The target is the small ribosomal subunit protein uS17c from Magnoliopsida.

Target sequence: MKPVIGMVVSNKMQKSVVVAVDHLFHHKLYNRYVKRTSKFMAHDENNECNIGDRVRLDPSRPLSKRKHWVVAEILKKARIYVPPSAKSSESSTNA

Starting antibody Fv, numbered sequentially along each chain: VH: EVQLVESGAEVVKPGASVKMSCKASGYTFTSYFMHWIKQTPGQGLEWIGAIYPKNGFTSYTQKFKVKATLTSDKSSSTAYMQLSSLTSEDSAVYFCARTELSPPFPLDYWGQGTSVTVSS VL: DIVMTQSPASLTVSLGQRATISCRASKSISDSNSNYLHWYQQRPGQPPKLLIYLADLLESGVPARFNGSGSGTDFTLNIHPVEEEDAATYYCQHFDNMSLTFGSGTKLEIK

This is the structural model for those sequences.
Amino acid sequence: MKPVIGMVVSNKMQKSVVVAVDHLFHHKLYNRYVKRTSKFMAHDENNECNIGDRVRLDPSRPLSKRKHWVVAEILKKARIYVPPSAKSSESSTNA
Amino acid sequence: EVQLVESGAEVVKPGASVKMSCKASGYTFTSYFMHWIKQTPGQGLEWIGAIYPKNGFTSYTQKFKVKATLTSDKSSSTAYMQLSSLTSEDSAVYFCARTELSPPFPLDYWGQGTSVTVSS
Amino acid sequence: DIVMTQSPASLTVSLGQRATISCRASKSISDSNSNYLHWYQQRPGQPPKLLIYLADLLESGVPARFNGSGSGTDFTLNIHPVEEEDAATYYCQHFDNMSLTFGSGTKLEIK
Repeated sequence: MKPVIGMVVSNKMQKSVVVAVDHLFHHKLYNRYVKRTSKFMAHDENNECNIGDRVRLDPSRPLSKRKHWVVAEILKKARIYVPPSAKSSESSTNA
Repeated sequence: EVQLVESGAEVVKPGASVKMSCKASGYTFTSYFMHWIKQTPGQGLEWIGAIYPKNGFTSYTQKFKVKATLTSDKSSSTAYMQLSSLTSEDSAVYFCARTELSPPFPLDYWGQGTSVTVSS
Repeated sequence: DIVMTQSPASLTVSLGQRATISCRASKSISDSNSNYLHWYQQRPGQPPKLLIYLADLLESGVPARFNGSGSGTDFTLNIHPVEEEDAATYYCQHFDNMSLTFGSGTKLEIK
């Protein structure tokens, strides 16, 4: 099992997050590979993940019936939202 | 360490065929797609196609479906590309590069390129 | 079919200044939770090298002066401060269902 990269889509549970992870699925009938998104439950020991964070998951021993992954690293924290009306003409003067 | 070592430069005549190789080491060859990319001098990069050595799956850009044939040999961890009916437009550098089956799907390791010169 | 358009085709930047390279997709490539847009650097005589993946994540060993951003159809690579070794051609690349599309390339020269 290899580490995977995904985005946190839920953090409502203690020490657990749901992470959306893409993978290539072999569509046997058409002999093609297509992208599919699966959701994995992962362990977040310190409850550090927020929705929108991009994370690396390492495989682990089953920690529960559905939790076979650990959040190994937060690669990028979710961005601070800036409303469109807050954008000013001054940002347009940069080269 | 992951390495992709391509075969040496080729000088060939129009109408001939050429078969080049890309030998992989430092990883499980059958667990990654191997891609081939054409670069014409002074021009951009063109994706030719890919092979998945585990099951022999191939996919090609329409432009290259007749021109290129991708194969692999699991026992030697080597991917091959054959170009047929060569013309001067096939003179280029050809790279192999790999990508995982799982995100983020970048071309994370590249060969050094095989130069093909078609001279009349 | 997605067309990746880079601009400018070439630029010359003074040492220590900022280089800004744009990549535009003909339709949105921000799918679900991911921007499947990668940036590569190709120095003369070398194969391309992965710099940035998923629009804004730095590949291991890439200096922090490289910064990727964008989503949807508009993506940007910034290099600041520009150093001599950054003289190269830069390509954006989209990945979709085993189909790869490269941008037209941007040649960066240092003066």

Every structure and binding outcome here is a computed prediction, and none has been measured.

Q: What does VH F105→N do in CDR-H3?

A: The design is a better predicted binder and becomes the parent. F105 lay against target H23 and L24, whereas the smaller asparagine only grazes L24, and VH P103 now meets both. Hydrogen bonds from VH Y32 to target K2 and from the VH L101 backbone to target L24 disappear, so the contacts do not readily explain the gain.

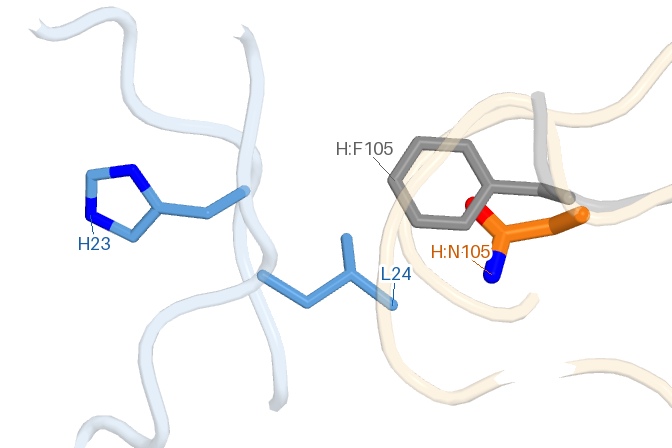
VH F105→N beside target H23 and L24, with the old side chain gray, the new one orange and target residues blue. Throughout, dashed lines are the polar contacts of just the one model drawn; the discussion ignores those that don't recur across predictions.

Q: How does VL N33→F in CDR-L1 fare with VL D56→S in CDR-L2?

A: The modelled interaction gets much weaker. In the parent, N33 touches target M7, while D56 forms a salt bridge with target R54 and rests against K76. Serine cannot supply that charge, but the design has no reliable pose, and either substitution could be responsible.

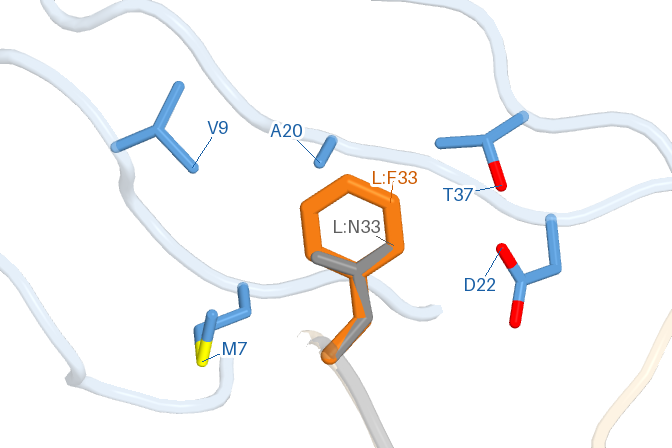
VL N33→F, laid onto the parent's pose, with target M7, V9, A20, D22 and T37.

Q: What about VL N33→F with VH D108→E in CDR-H3?

A: Predicted binding is about the same, and the parent stays. The phenylalanine reaches beyond target M7 to A20, D22 and T37. Neither acid at VH 108 makes lasting contact with the target.

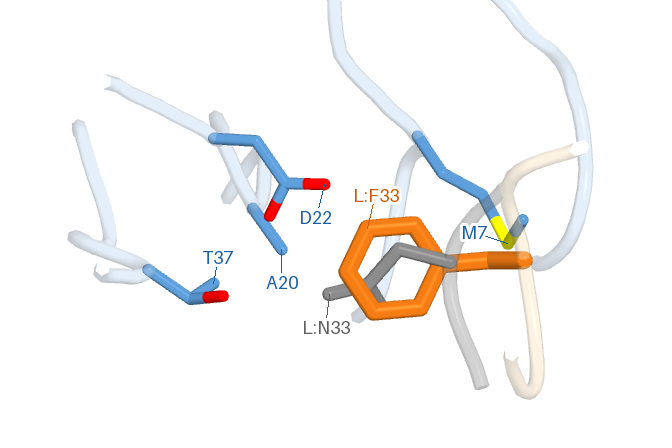
VL N33→F with target M7, A20, D22 and T37.

Q: And VL N33→F alone?

A: It is predicted to be harmless, but is not kept. The ring covers target M7, V9, A20 and T37, a largely nonpolar patch, yet the wider contact brings no gain. This points to VL D56→S as the likely cause of the earlier large loss.

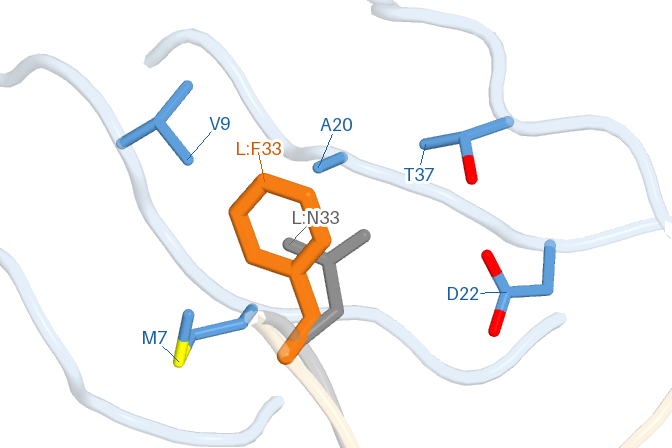
VL N33→F near target M7, V9, A20, D22 and T37.

Q: What follows from VL N97→D in CDR-L3?

A: The design is expected to be a much weaker binder. N97 hydrogen-bonds to the backbone of target K35. Aspartate is similar in shape but replaces the amide with a negative charge, which may be poorly accommodated there. With no dependable pose, the cause remains uncertain.

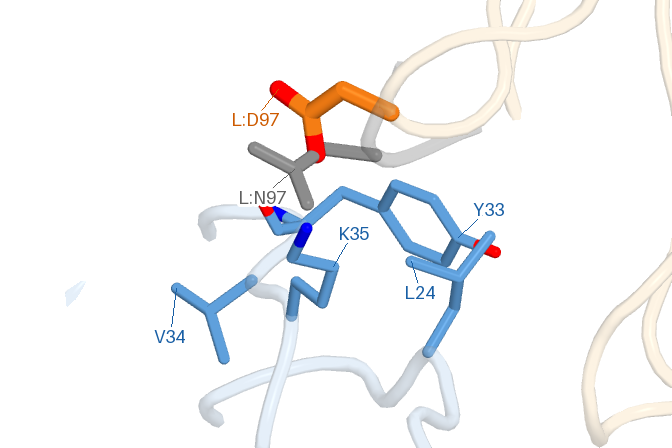
VL N97→D with target L24, Y33, V34 and K35.

Q: What is the effect of VH Y52→F in CDR-H2?

A: The modelled interaction is essentially unchanged, and the parent stands. Either ring only brushes target Y33, so the tyrosine hydroxyl seems to contribute little.

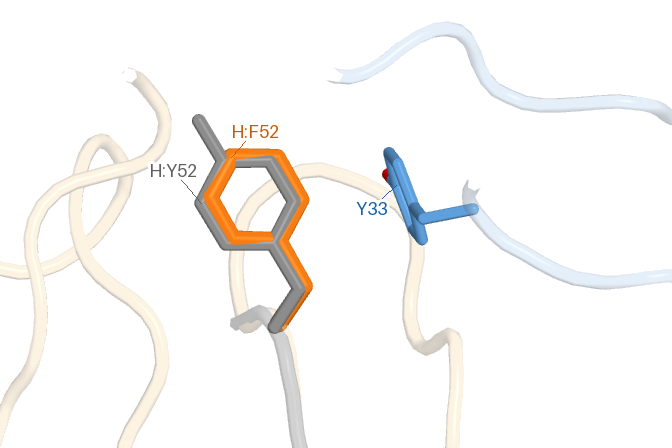
VH Y52→F beside target Y33.

Q: What happens when VL D31→E accompanies VL N33→F in CDR-L1?

A: The pair is predicted to be helpful, and both pass into the new parent. D31 formed a salt bridge with target K35 but sat close to the negative charge of target D22. The longer glutamate keeps the bridge without that close approach, while F33 spreads over target G6, M7, A20, V21 and D22. Since F33 alone was neutral, relieved repulsion plausibly explains the gain, though E31 is never tried without F33.

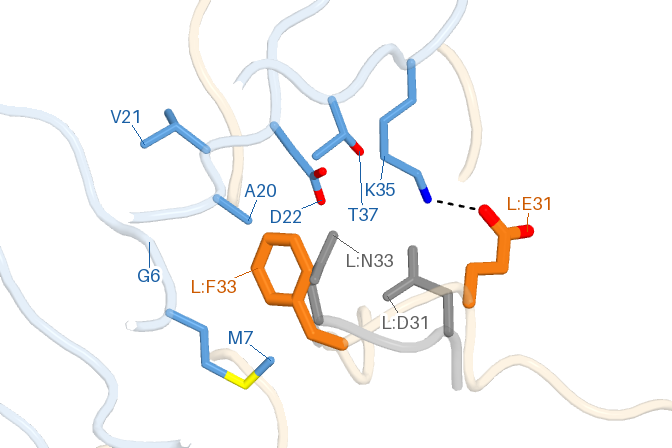
VL D31→E and N33→F with target G6, M7, A20, V21, D22, K35 and T37.

Q: How do VH F57→Q in CDR-H2 and VL N97→R affect binding?

A: They give a far poorer predicted binder. F57 leaned on target N31 and Y33, and glutamine hydrogen-bonds to the N31 backbone and to Y33, while VH N55 loses its own bond to Y33. Arginine at VL 97 gives up target V34 and the K35 backbone bond for contact with Y33. Losing the aromatic ring or bringing a positive charge near K35 could each be costly.

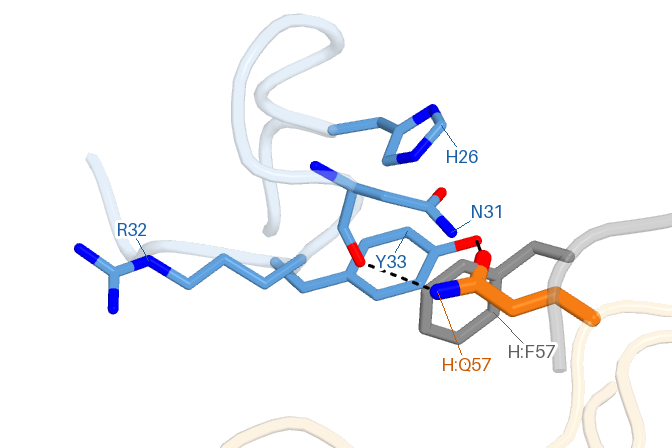
VH F57→Q with target H26, N31, R32 and Y33.

Q: What comes of VH P103→M with VH N105→F?

A: This design is expected to be a stronger binder and takes over as parent. P103 lay along target D22, H23 and L24. Methionine contacts I5, V21 and D22, and its backbone hydrogen-bonds to that of D22, plausibly using the NH that proline lacks. The restored F105 covers target D22, H23, L24 and K35, and VH L101 regains its backbone bond to L24. The loop appears to fit better against the target strand, though the credit cannot be divided here.

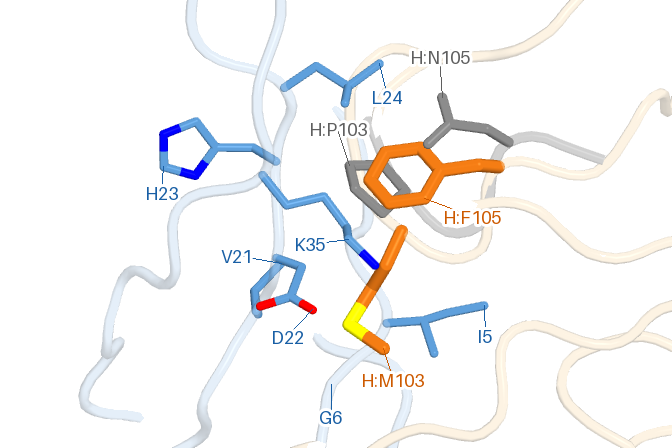
VH P103→M and N105→F with target I5, G6, V21, D22, H23, L24 and K35.

Q: What does VH F105→Q do in this parent?

A: The modelled interaction gets weaker. Of the ring's partners, glutamine retains only target L24. VH M103 shifts from target I5 toward H23 and L24, and the VH L101 backbone bond is lost. Since asparagine helped alongside P103, the best residue at 105 probably depends on its neighbour at 103.

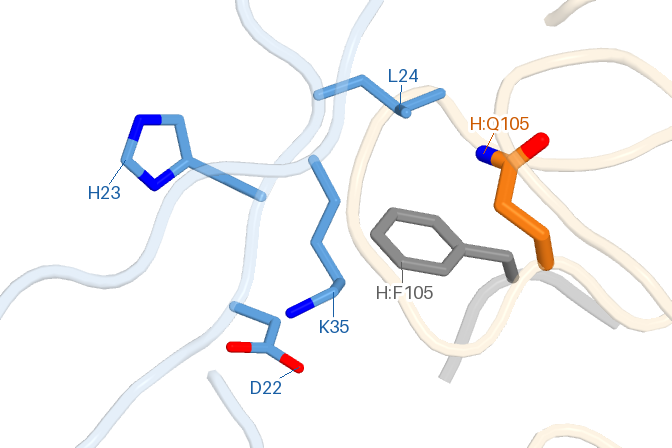
VH F105→Q with target D22, H23, L24 and K35.

Q: Where do VL F95→E and N97→V in CDR-L3 lead?

A: The design is expected to bind about as well as the parent, which is retained. F95 touched target L24, whereas glutamate only skims K35. Valine cannot make the side-chain hydrogen bond of N97, but nestles against target L24, Y33 and K35, perhaps compensating for the ring. The salt bridge from VL D96 to target K35 also goes.

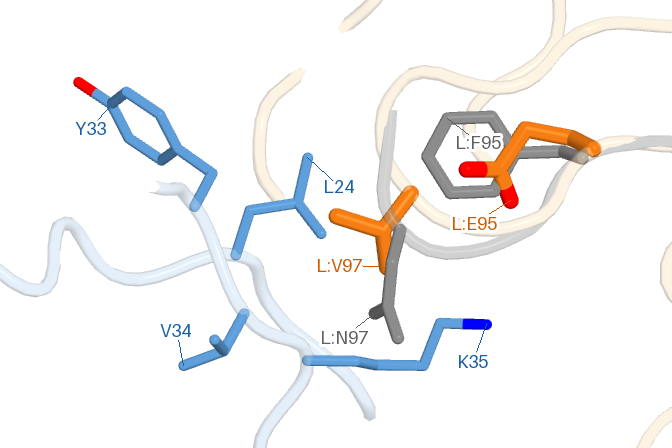
VL F95→E and N97→V with target L24, Y33, V34 and K35.

Q: What results from VH L101→D in CDR-H3 with VL D56→S?

A: The combination is predicted to be very harmful. Aspartate at VH 101 gains a salt bridge to target K2 but loses the backbone bond to L24. Serine at VL 56 still touches target K76, without the bridge to R54. Both designs carrying S56 fare badly, suggesting that this bridge matters, although D101 may share the blame.

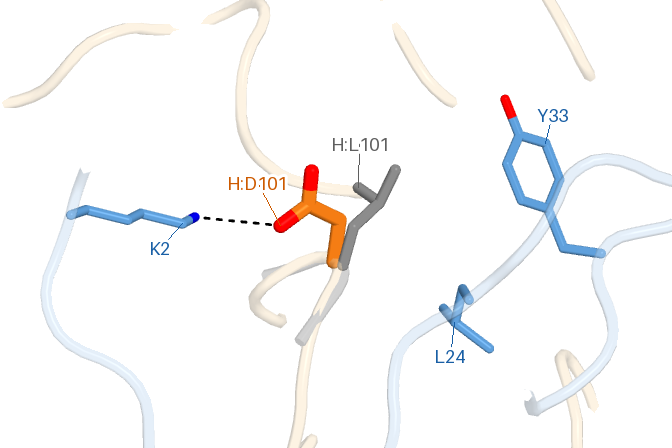
VH L101→D with target K2, L24 and Y33.

Q: How does VH F33→W in CDR-H1 fare with VL Y36→N in CDR-L1?

A: The result is a much poorer predicted binder. Tryptophan meets target L24 and Y33, just as phenylalanine did. Y36 hydrogen-bonded to target D22 and lay against D22 and K35, while the short asparagine hardly reaches K35. VH M103 also leaves target I5 and V21. The missing tyrosine is a likely cause, but the bulkier tryptophan may contribute.

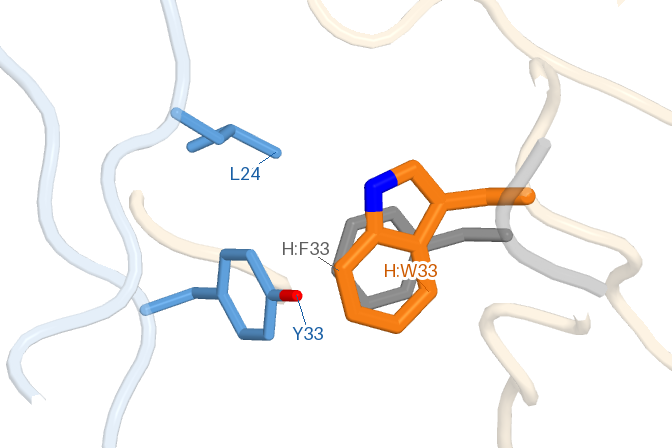
VH F33→W beside target L24 and Y33.

Q: What do VH L101→N and P104→N do to CDR-H3?

A: The modelled interaction becomes far weaker. N101 preserves the backbone bond to target L24, but N104 only brushes I5 and D22, where proline sat against I5. VH M103 loses target V21 and its backbone bond to D22. The proline may hold the loop in shape, though the two substitutions are not tried separately.

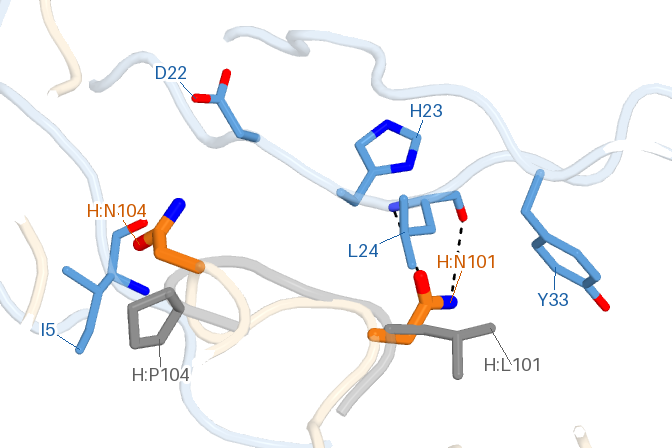
VH L101→N and P104→N with target I5, D22, H23, L24 and Y33.

Q: What is the effect of VL Y36→T?

A: It is predicted to be harmful. Threonine makes no persistent target contact, so the hydrogen bond to D22 and the ring's contacts with D22 and K35 vanish. As with asparagine here, the side chain is probably too short to span the gap.

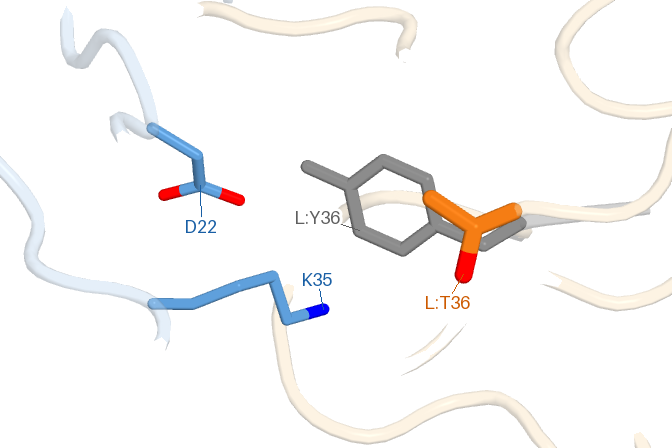
VL Y36→T with target D22 and K35.

Q: What happens with VL N97→S?

A: Predicted binding holds about level, and the parent stays. Serine lightly touches target L24, Y33 and K35, giving up the V34 contact and the K35 backbone bond. That bond appears dispensable.

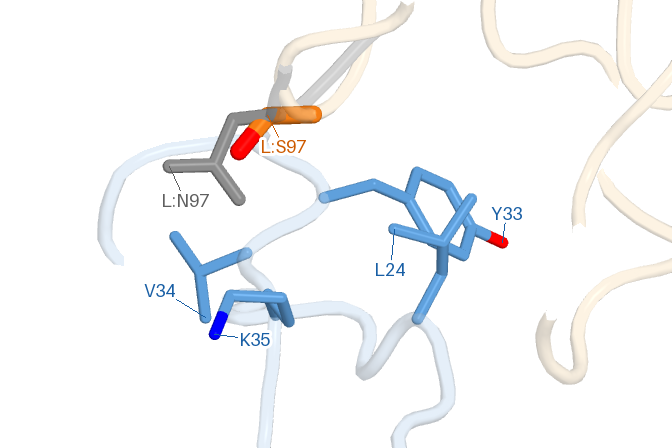
VL N97→S with target L24, Y33, V34 and K35.

Q: And VL N97→Y?

A: It is predicted to be harmless, and the parent is again retained. Tyrosine rests against target K35 without the backbone bond, while VH F105 and VL Y36 lose contact with that lysine. The position seems to accept uncharged residues of quite different sizes.

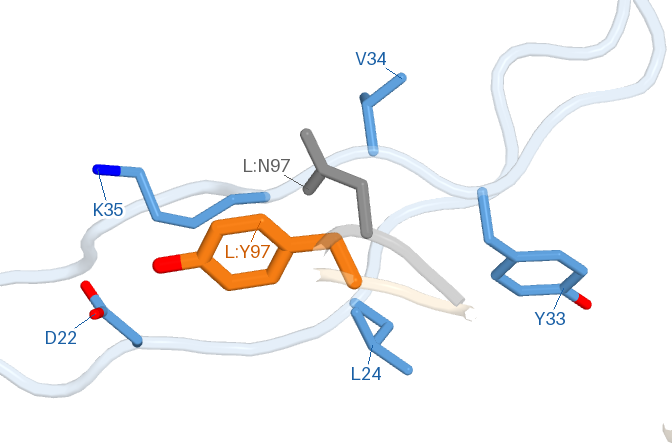
VL N97→Y with target D22, L24, Y33, V34 and K35.

The best design overall carries VH P103→M, VL D31→E and VL N33→F, with VH F105 back as it began. It is expected to be a much stronger binder than the starting antibody, and its interface is modelled with confidence.

Final sequence: VH: EVQLVESGAEVVKPGASVKMSCKASGYTFTSYFMHWIKQTPGQGLEWIGAIYPKNGFTSYTQKFKVKATLTSDKSSSTAYMQLSSLTSEDSAVYFCARTELSMPFPLDYWGQGTSVTVSS VL: DIVMTQSPASLTVSLGQRATISCRASKSISESFSNYLHWYQQRPGQPPKLLIYLADLLESGVPARFNGSGSGTDFTLNIHPVEEEDAATYYCQHFDNMSLTFGSGTKLEIK

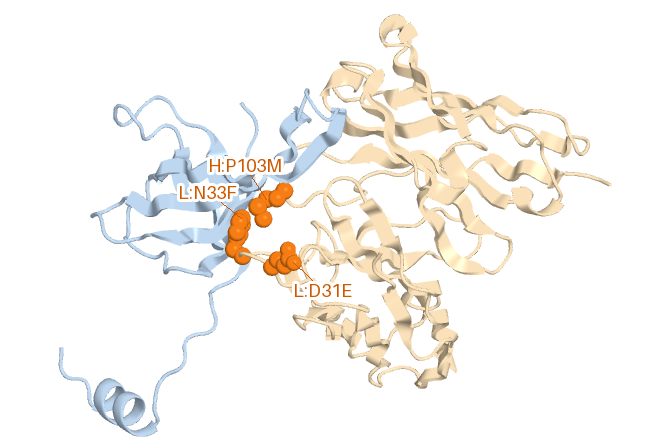
The whole final complex, with the target pale blue, the binder pale orange and side chains that differ from the start as orange spheres.

The predictions favor a CDR-H3 that pairs with the target strand, through backbone bonds from VH 101 to target L24 and from VH 103 to target D22. Nonpolar side chains suit this loop: methionine at 103 against target I5 and V21, proline at 104 against I5 and, with M103 present, phenylalanine at 105 over H23 and L24. Aromatic VH F33 and F57 flank target Y33 in the best design.

On VL, the predictions favor tyrosine at 36 to reach target D22, an acid at 56 facing target R54, and glutamate at 31 together with phenylalanine at 33, whose ring covers target M7 and A20. VH 52, VH 108 and VL 95 tolerate the substitutions tried.

They argue against shortening VL 36, removing the charge at VL 56, crowding target D22 with an acid, and making VH 101 and 104 polar together. VL 97 is best left uncharged, although the evidence against arginine comes only from a paired substitution. Extra contacts, or new polar bonds gained at the expense of existing ones, do not by themselves make a better predicted binder.